# Editing a nanobody against a Methylobacterium protein

The starting design is a nanobody that lays its three CDR loops across the strands of a Methylobacterium protein of unassigned function.

Target sequence: MRLMILAVVALSASQAAADPCDIAAARIAAQVGGSVRTRIGPAIKMQHPEAANFSLDCKGAIISRVSGSKDDPGSVAGFAQLIARTSSLALGTTEDQAAGVMLSCVRAASRAAGTLKEAKASGLKVECFVKGDYVALEVTRP

Starting nanobody: QVQLQESGGGLVQAGGSLRLSCAASGNIRRILLMGWYRQAPGKEREFVAAISSSGTTFYADSVKGRFTISRDNAKNTVYLQMNSLKPEDTAVYYCASIFRGYWGQGTQVTVSS

Here is the predicted structure of the unmutated complex.
């Protein structure tokens, strides 16, 4: 009886009324140790200790973009790992492939602070911006 | 889709001030990084300032301490307050969503000596 009630609540009209992108975003947030905060149009704003900004964009039922920034001084390794793992879960690559493309982009942007850089590989497009301690990434499928 | 429109440019004497505005057609809270670029005749477009969705600001070294970028989410507008203007600040100023490639058409700033 409790299992049937939980299954009904889990599958009921609130899940059917929310689009699959919201469901996927909530699942990904939990898997990476974050949470969903709110939605603004296609953008699902999220929260995570390793990121000052963290969001997913929906295109219909499908997550089409992973975005984030780290604004604070210190190592960017945790932030980079967060975005790489999120991109793997949302966009269908491996975590190592996403990390490789991201690091290629960030390395280029670090040499040209204040200039948007782009890297494409492994079925991903990464755009990145670095200035001072600020690092921002957007990851899409090309 | 975001459409961007700059305003507030004009002619000003050195040492003067101008405030540029960038009105956006979409909700700028979605946009991770908004910025201003400028292009002087015969030069490449260069970074001036940026503001993140969390309110963090960034400036080119040449404008630090003189220019202030800000945003008003309720008005969907980004501002560039330009003080202590110099003739070398003369350029067309462009508002941009730094990611996704949305650009305004530009507004002319001319600083006379």

Numbering is sequential along each chain, with no antibody scheme. In CDR1, N27, R29 and R30 gather around target I40, while L32 and L33 rest on the strands. CDR2 hydrogen-bonds to target N53 and D71 and leans on Y134. In CDR3, F99 covers a patch around target L116 and F129, and R100 forms salt bridges with target D57 and E138.

All structures and binding changes here are computed, and none has been checked by experiment. Each mutant is built on the baseline, the best design so far, and compared with it.

## S to N at position 54

Changing S to N at position 54, in CDR2, is predicted to improve binding. The serine hydrogen-bonds to target N53 and D71, whereas the asparagine bonds to the backbone of target A52. Its longer amide may reach a better-placed partner. N54 joins the baseline.

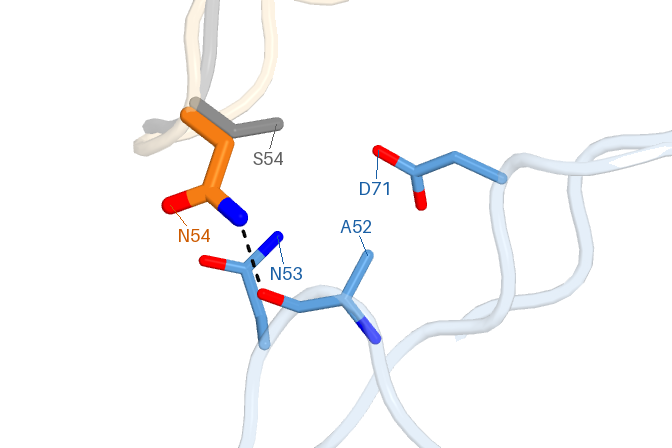
S to N at position 54, with the old side chain gray, the new one orange, and target A52, N53 and D71 blue. These views use one predicted model apiece and draw its polar contacts as dashes; the description keeps to bonds found in a majority of the models.

## F to K at position 99

With F to K at position 99, in CDR3, predicted affinity falls sharply. The ring lies against target L116, E127, C128, F129, A136 and E138, and the mutant cannot be placed reliably. Despite the nearby glutamates, lysine probably cannot replace that broad packing surface.

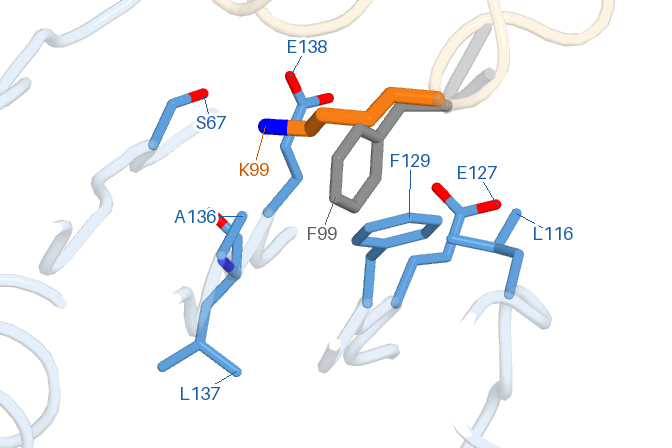
F to K at position 99, overlaid on the earlier pose, with target L116, E127, F129 and E138.

## S to G at position 52 and F to Y at position 58

Two CDR2 edits, S to G at position 52 and F to Y at position 58, are predicted to impair binding severely. Both original residues touch target Y134, and F58 also meets target K131. No dependable pose emerges. Glycine may loosen the loop or the added hydroxyl may fit poorly, but their effects cannot be separated.

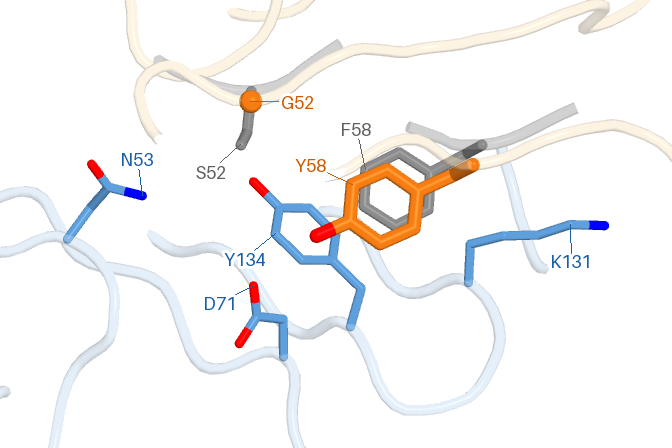
S to G at position 52 and F to Y at position 58, near target K131 and Y134.

## R to S at position 30

Replacing R with S at position 30, in CDR1, leaves predicted affinity about level. Arginine packs against target P42 and A43 and forms a salt bridge with D57, while serine only grazes A43. The bridge seems worth little overall, perhaps because ordering and desolvating arginine offsets it. The baseline keeps R30.

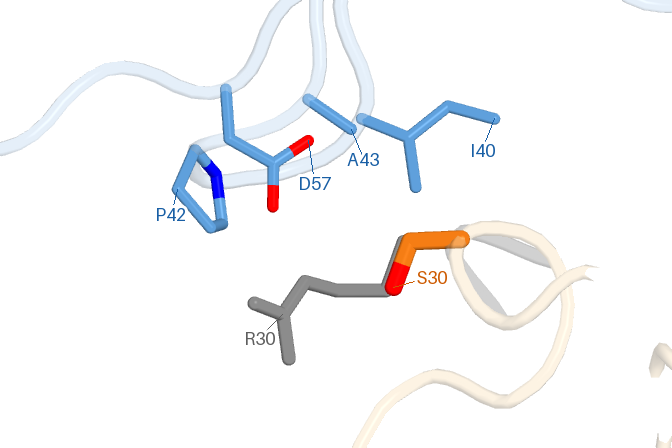
R to S at position 30, beside target P42, A43 and D57.

## L to V at position 32

The CDR1 edit L to V at position 32 is predicted to diminish binding greatly. Leucine sits against target N53 and A136, and with valine the binding mode becomes uncertain. Valine is also hydrophobic, but it is shorter and branches nearer the backbone, so reach and shape probably matter here.

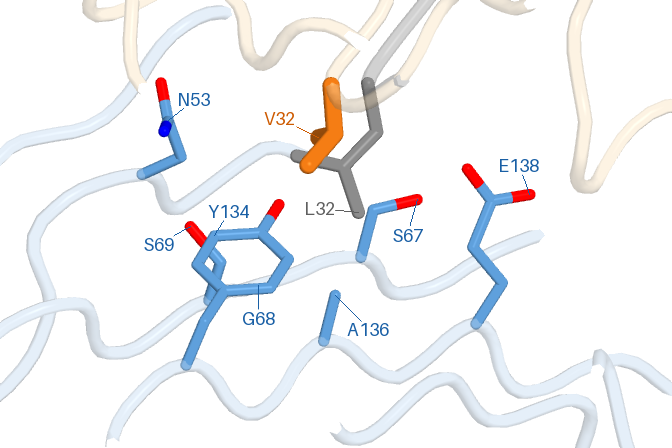
L to V at position 32, among target N53, G68, A136 and E138.

## R to F at position 30

Predicted affinity rises with R to F at position 30. The ring gives up the salt bridge to target D57, keeps P42 and A43, and adds I40. Nearby, binder L32 trades target A136 for G68 and E138, and binder F58 replaces F99 against target F129. Since serine makes no difference here, the gain likely comes from covering a nonpolar patch rather than from removing arginine. F30 is carried forward.

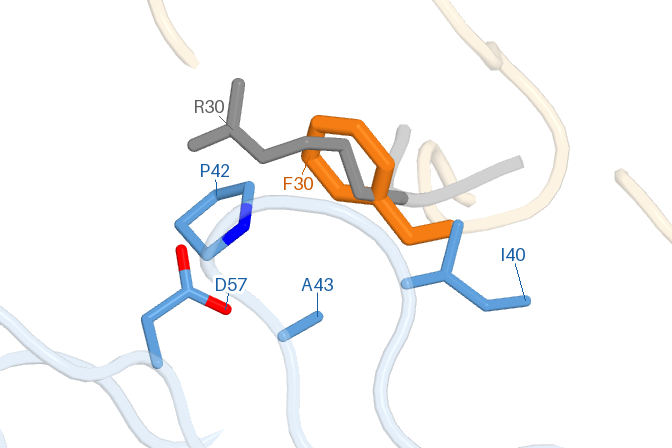
R to F at position 30, with target I40, P42, A43 and D57.

## S to D at position 53 and Y to T at position 59

Together, S to D at position 53 and Y to T at position 59, both in CDR2, are predicted to boost binding. Aspartate keeps the hydrogen bond to target N53 and adds a salt bridge to K45, although binder R100 loses its bond to target S67. Either residue at 59 only brushes target K131. The charge pair is a plausible cause, but neither edit is tested alone. Both enter the baseline.

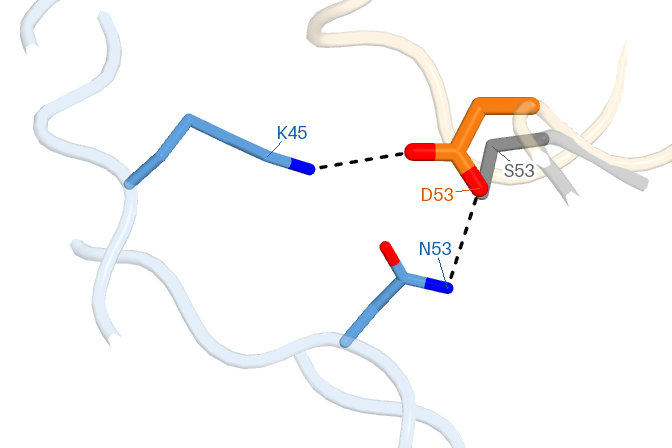
S to D at position 53, beside target K45 and N53.

## S to D at position 52

Predicted affinity falls steeply with S to D at position 52. Aspartate retains serine's packing against target Y134 and adds hydrogen bonds to target N53 and Y134, while binder L32 loses target E138. Partly burying a carboxylate without a positive partner may cost more than the new bonds repay.

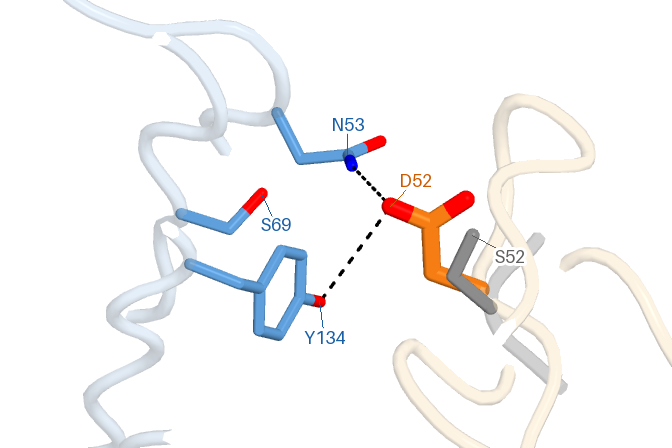
S to D at position 52, with target N53, S69 and Y134.

## L to R at position 32 and L to P at position 33

Combining L to R at position 32 with L to P at position 33 is predicted to impair binding heavily. In the baseline, L32 contacts target N53, G68 and E138, and L33 covers target F129 and Y134. The mutant has no trustworthy pose. A charge at a packing site and a proline constraining CDR1 could each contribute.

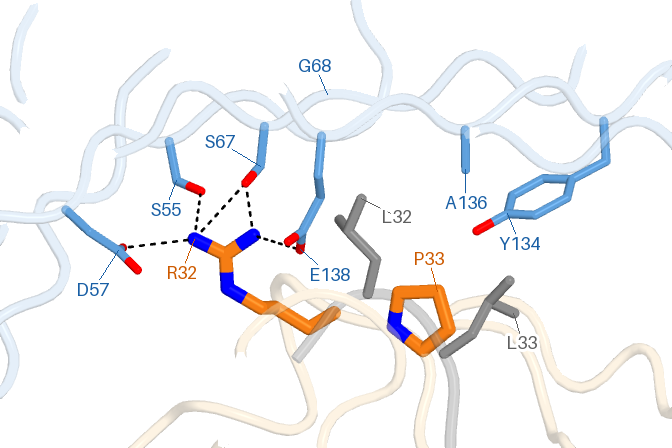
L to R at position 32 and L to P at position 33, near target G68, Y134 and E138.

## N to S at position 54

Reverting N to S at position 54 is predicted to diminish binding. Asparagine now only skims target A52, N53 and D71, and serine skims N53 alone. Elsewhere, binder T56 gains a hydrogen bond to target D71, and binder I98 and F99 replace F58 against target F129. These contacts explain little, but the preference for asparagine repeats in a new background.

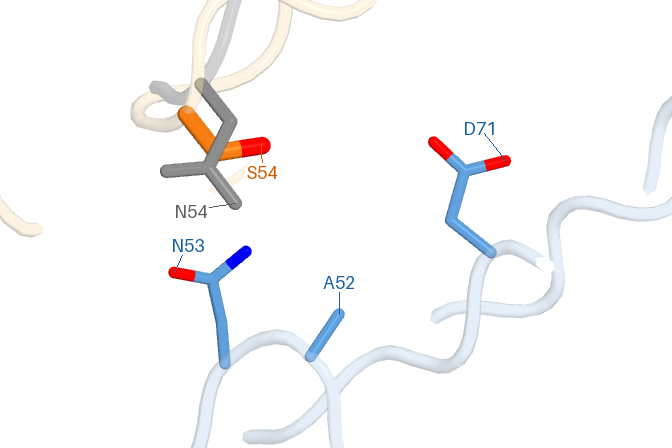
N to S at position 54, beside target A52, N53 and D71.

## L to P at position 32

L to P at position 32 brings a large fall in predicted affinity. Leucine's packing against target N53, G68 and E138 gives way to glancing contact with Y134 and E138. Like valine, proline probably lacks the reach to fill this site, and it also restricts the backbone.

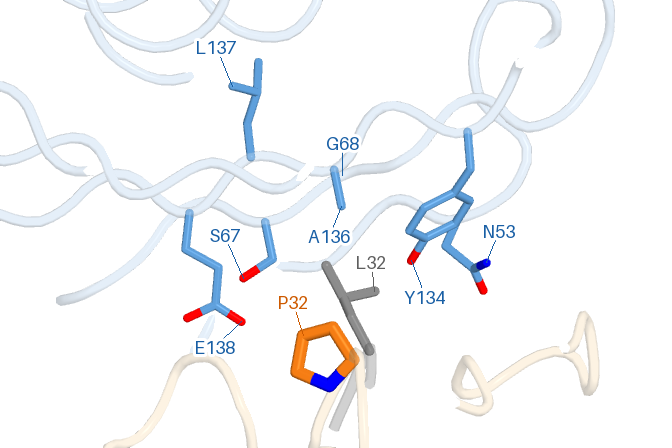
L to P at position 32, among target N53, G68, Y134 and E138.

## D to N at position 53 and I to L at position 98

With D to N at position 53 and I to L at position 98, predicted affinity rises. Binder N53 still hydrogen-bonds to target N53 but loses the salt bridge to K45. In CDR3, leucine settles against target F129, which isoleucine hardly reaches. Binder L32 also gains target S69, and R100 regains its bond to target S67. Better packing may outweigh the lost charge pair, though the credit cannot be divided. Both edits are kept.

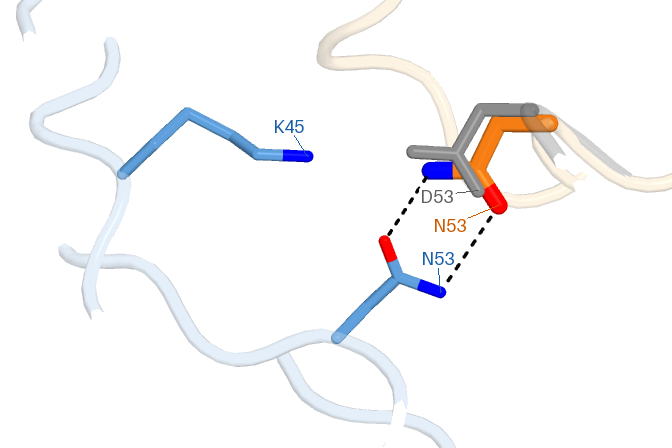
D to N at position 53, with target K45 and N53.

## R to N at position 29 and N to D at position 54

Pairing R to N at position 29 with N to D at position 54 is predicted to diminish binding sharply. In CDR1, N29 packs against target I40, where arginine only grazes I40 and K45. At 54, a hydrogen bond to target D71 becomes a close approach of negative charges. That repulsion is the likelier cause, though the edit at 29 may contribute.

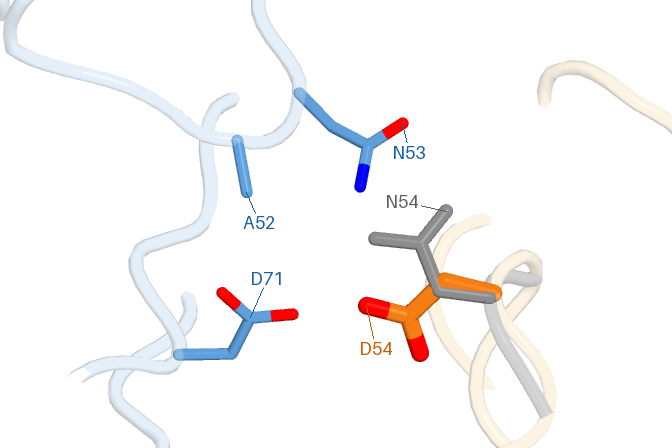
N to D at position 54, near target A52, N53 and D71.

## N to L at position 27

Changing N to L at position 27, in CDR1, is predicted to impair binding greatly. Both side chains rest on target I40, so the local contacts do not explain it. Binder L32 loses target N53 and S69 while F99 gains target F129, hinting that asparagine may help set the loop's shape.

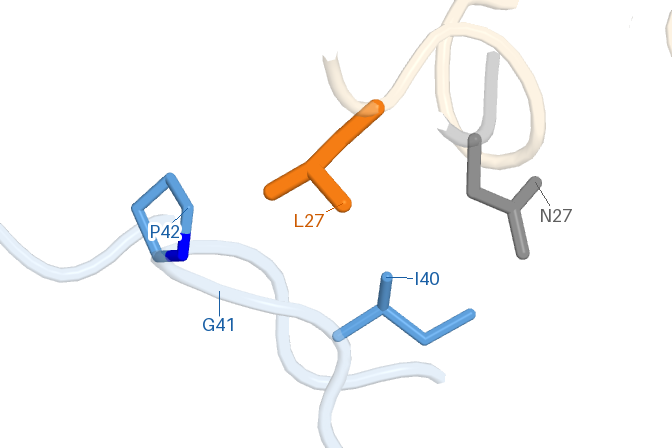
N to L at position 27, beside target I40, G41 and P42.

## S to A at position 52 and T to R at position 56

Predicted affinity is essentially unchanged by S to A at position 52 with T to R at position 56. Alanine meets target Y134 as serine does. Arginine turns a faint CDR2 contact with target D71 into a salt bridge, while binder L32 loses target S69. The edits may each be neutral or may cancel, and neither is kept.

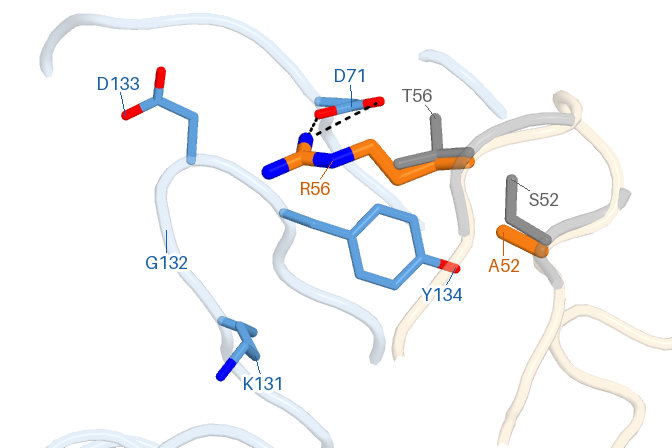
S to A at position 52 and T to R at position 56, with target D71 and Y134.

## L to G at position 33

With L to G at position 33, predicted affinity falls a long way. Leucine lies against the rings of target F129 and Y134, and the mutant finds no convincing placement. Glycine removes that hydrophobic contact and probably makes CDR1 more flexible too.

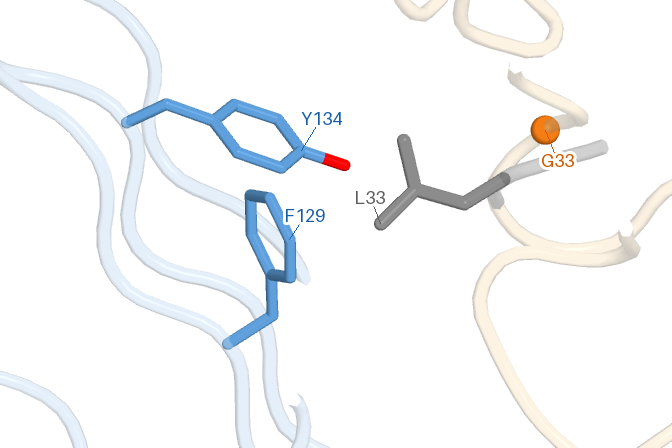
L to G at position 33, beside target F129 and Y134.

## L to K at position 33 and S to T at position 52

The edits L to K at position 33 and S to T at position 52 are predicted to impair binding severely. The nanobody adopts a different pose. Residue 33 leaves target F129 and Y134 for a salt bridge with E127, close to the like charge of K125, and residue 52 moves from target Y134 to L116. Losing leucine could account for this, given the glycine mutant, but threonine is not tested alone.

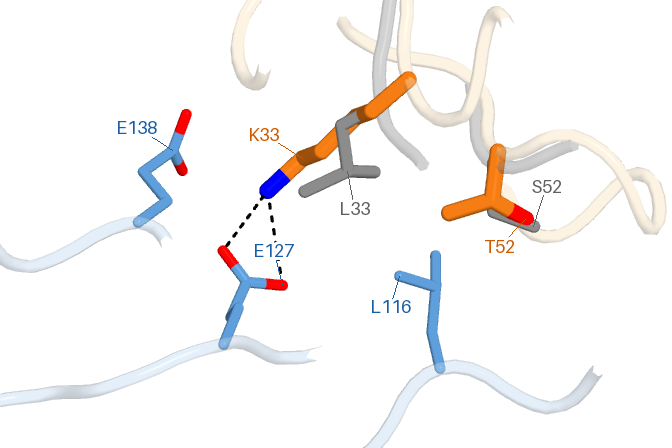
L to K at position 33 and S to T at position 52, with the old binder overlaid on the new pose, near target L116, E127 and E138.

## The best design and what the target favors

The best design is the baseline established by D to N at position 53 and I to L at position 98. It differs from the start by F30, N53, N54, T59 and L98. Its predicted binding is far better, and its interface is modelled with confidence.

Final nanobody: QVQLQESGGGLVQAGGSLRLSCAASGNIRFILLMGWYRQAPGKEREFVAAISNNGTTFTADSVKGRFTISRDNAKNTVYLQMNSLKPEDTAVYYCASLFRGYWGQGTQVTVSS

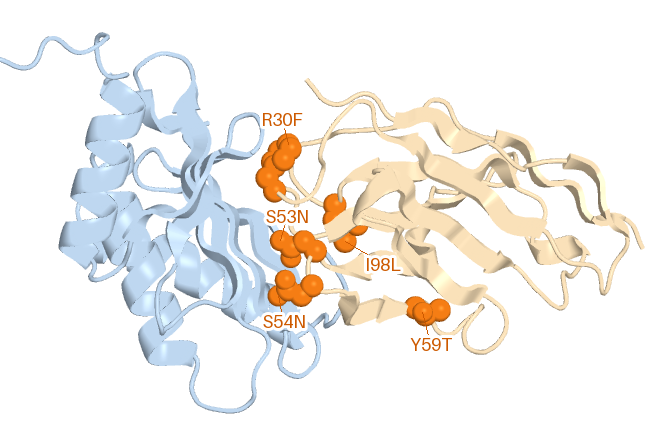
The final complex, with the target pale blue, the binder pale orange, and side chains that differ from the start as orange spheres.

The predictions favor a hydrophobic center of well-fitted binder side chains: leucine at 32 against the strands, leucine at 33 on target F129 and Y134, and phenylalanine at 99 near target L116 and A136. Binder F58 and L98 add packing on target F129, and phenylalanine at 30 covers target I40, P42 and A43.

Around that center, they favor neutral residues on the binder: asparagine at 27, a small uncharged side chain at 52, and asparagine at 54 facing target D71. Position 53 keeps its hydrogen bond to target N53 with serine, aspartate or asparagine. Binder R100 pairs with target D57 and E138, though no mutant tests it.

The predictions disfavor shortening the central leucines, putting charge or proline into the hydrophobic center, and placing aspartate at 52 or, probably, at 54. An added salt bridge or hydrogen bond does not reliably raise predicted affinity on this surface, so preserving the packing comes first.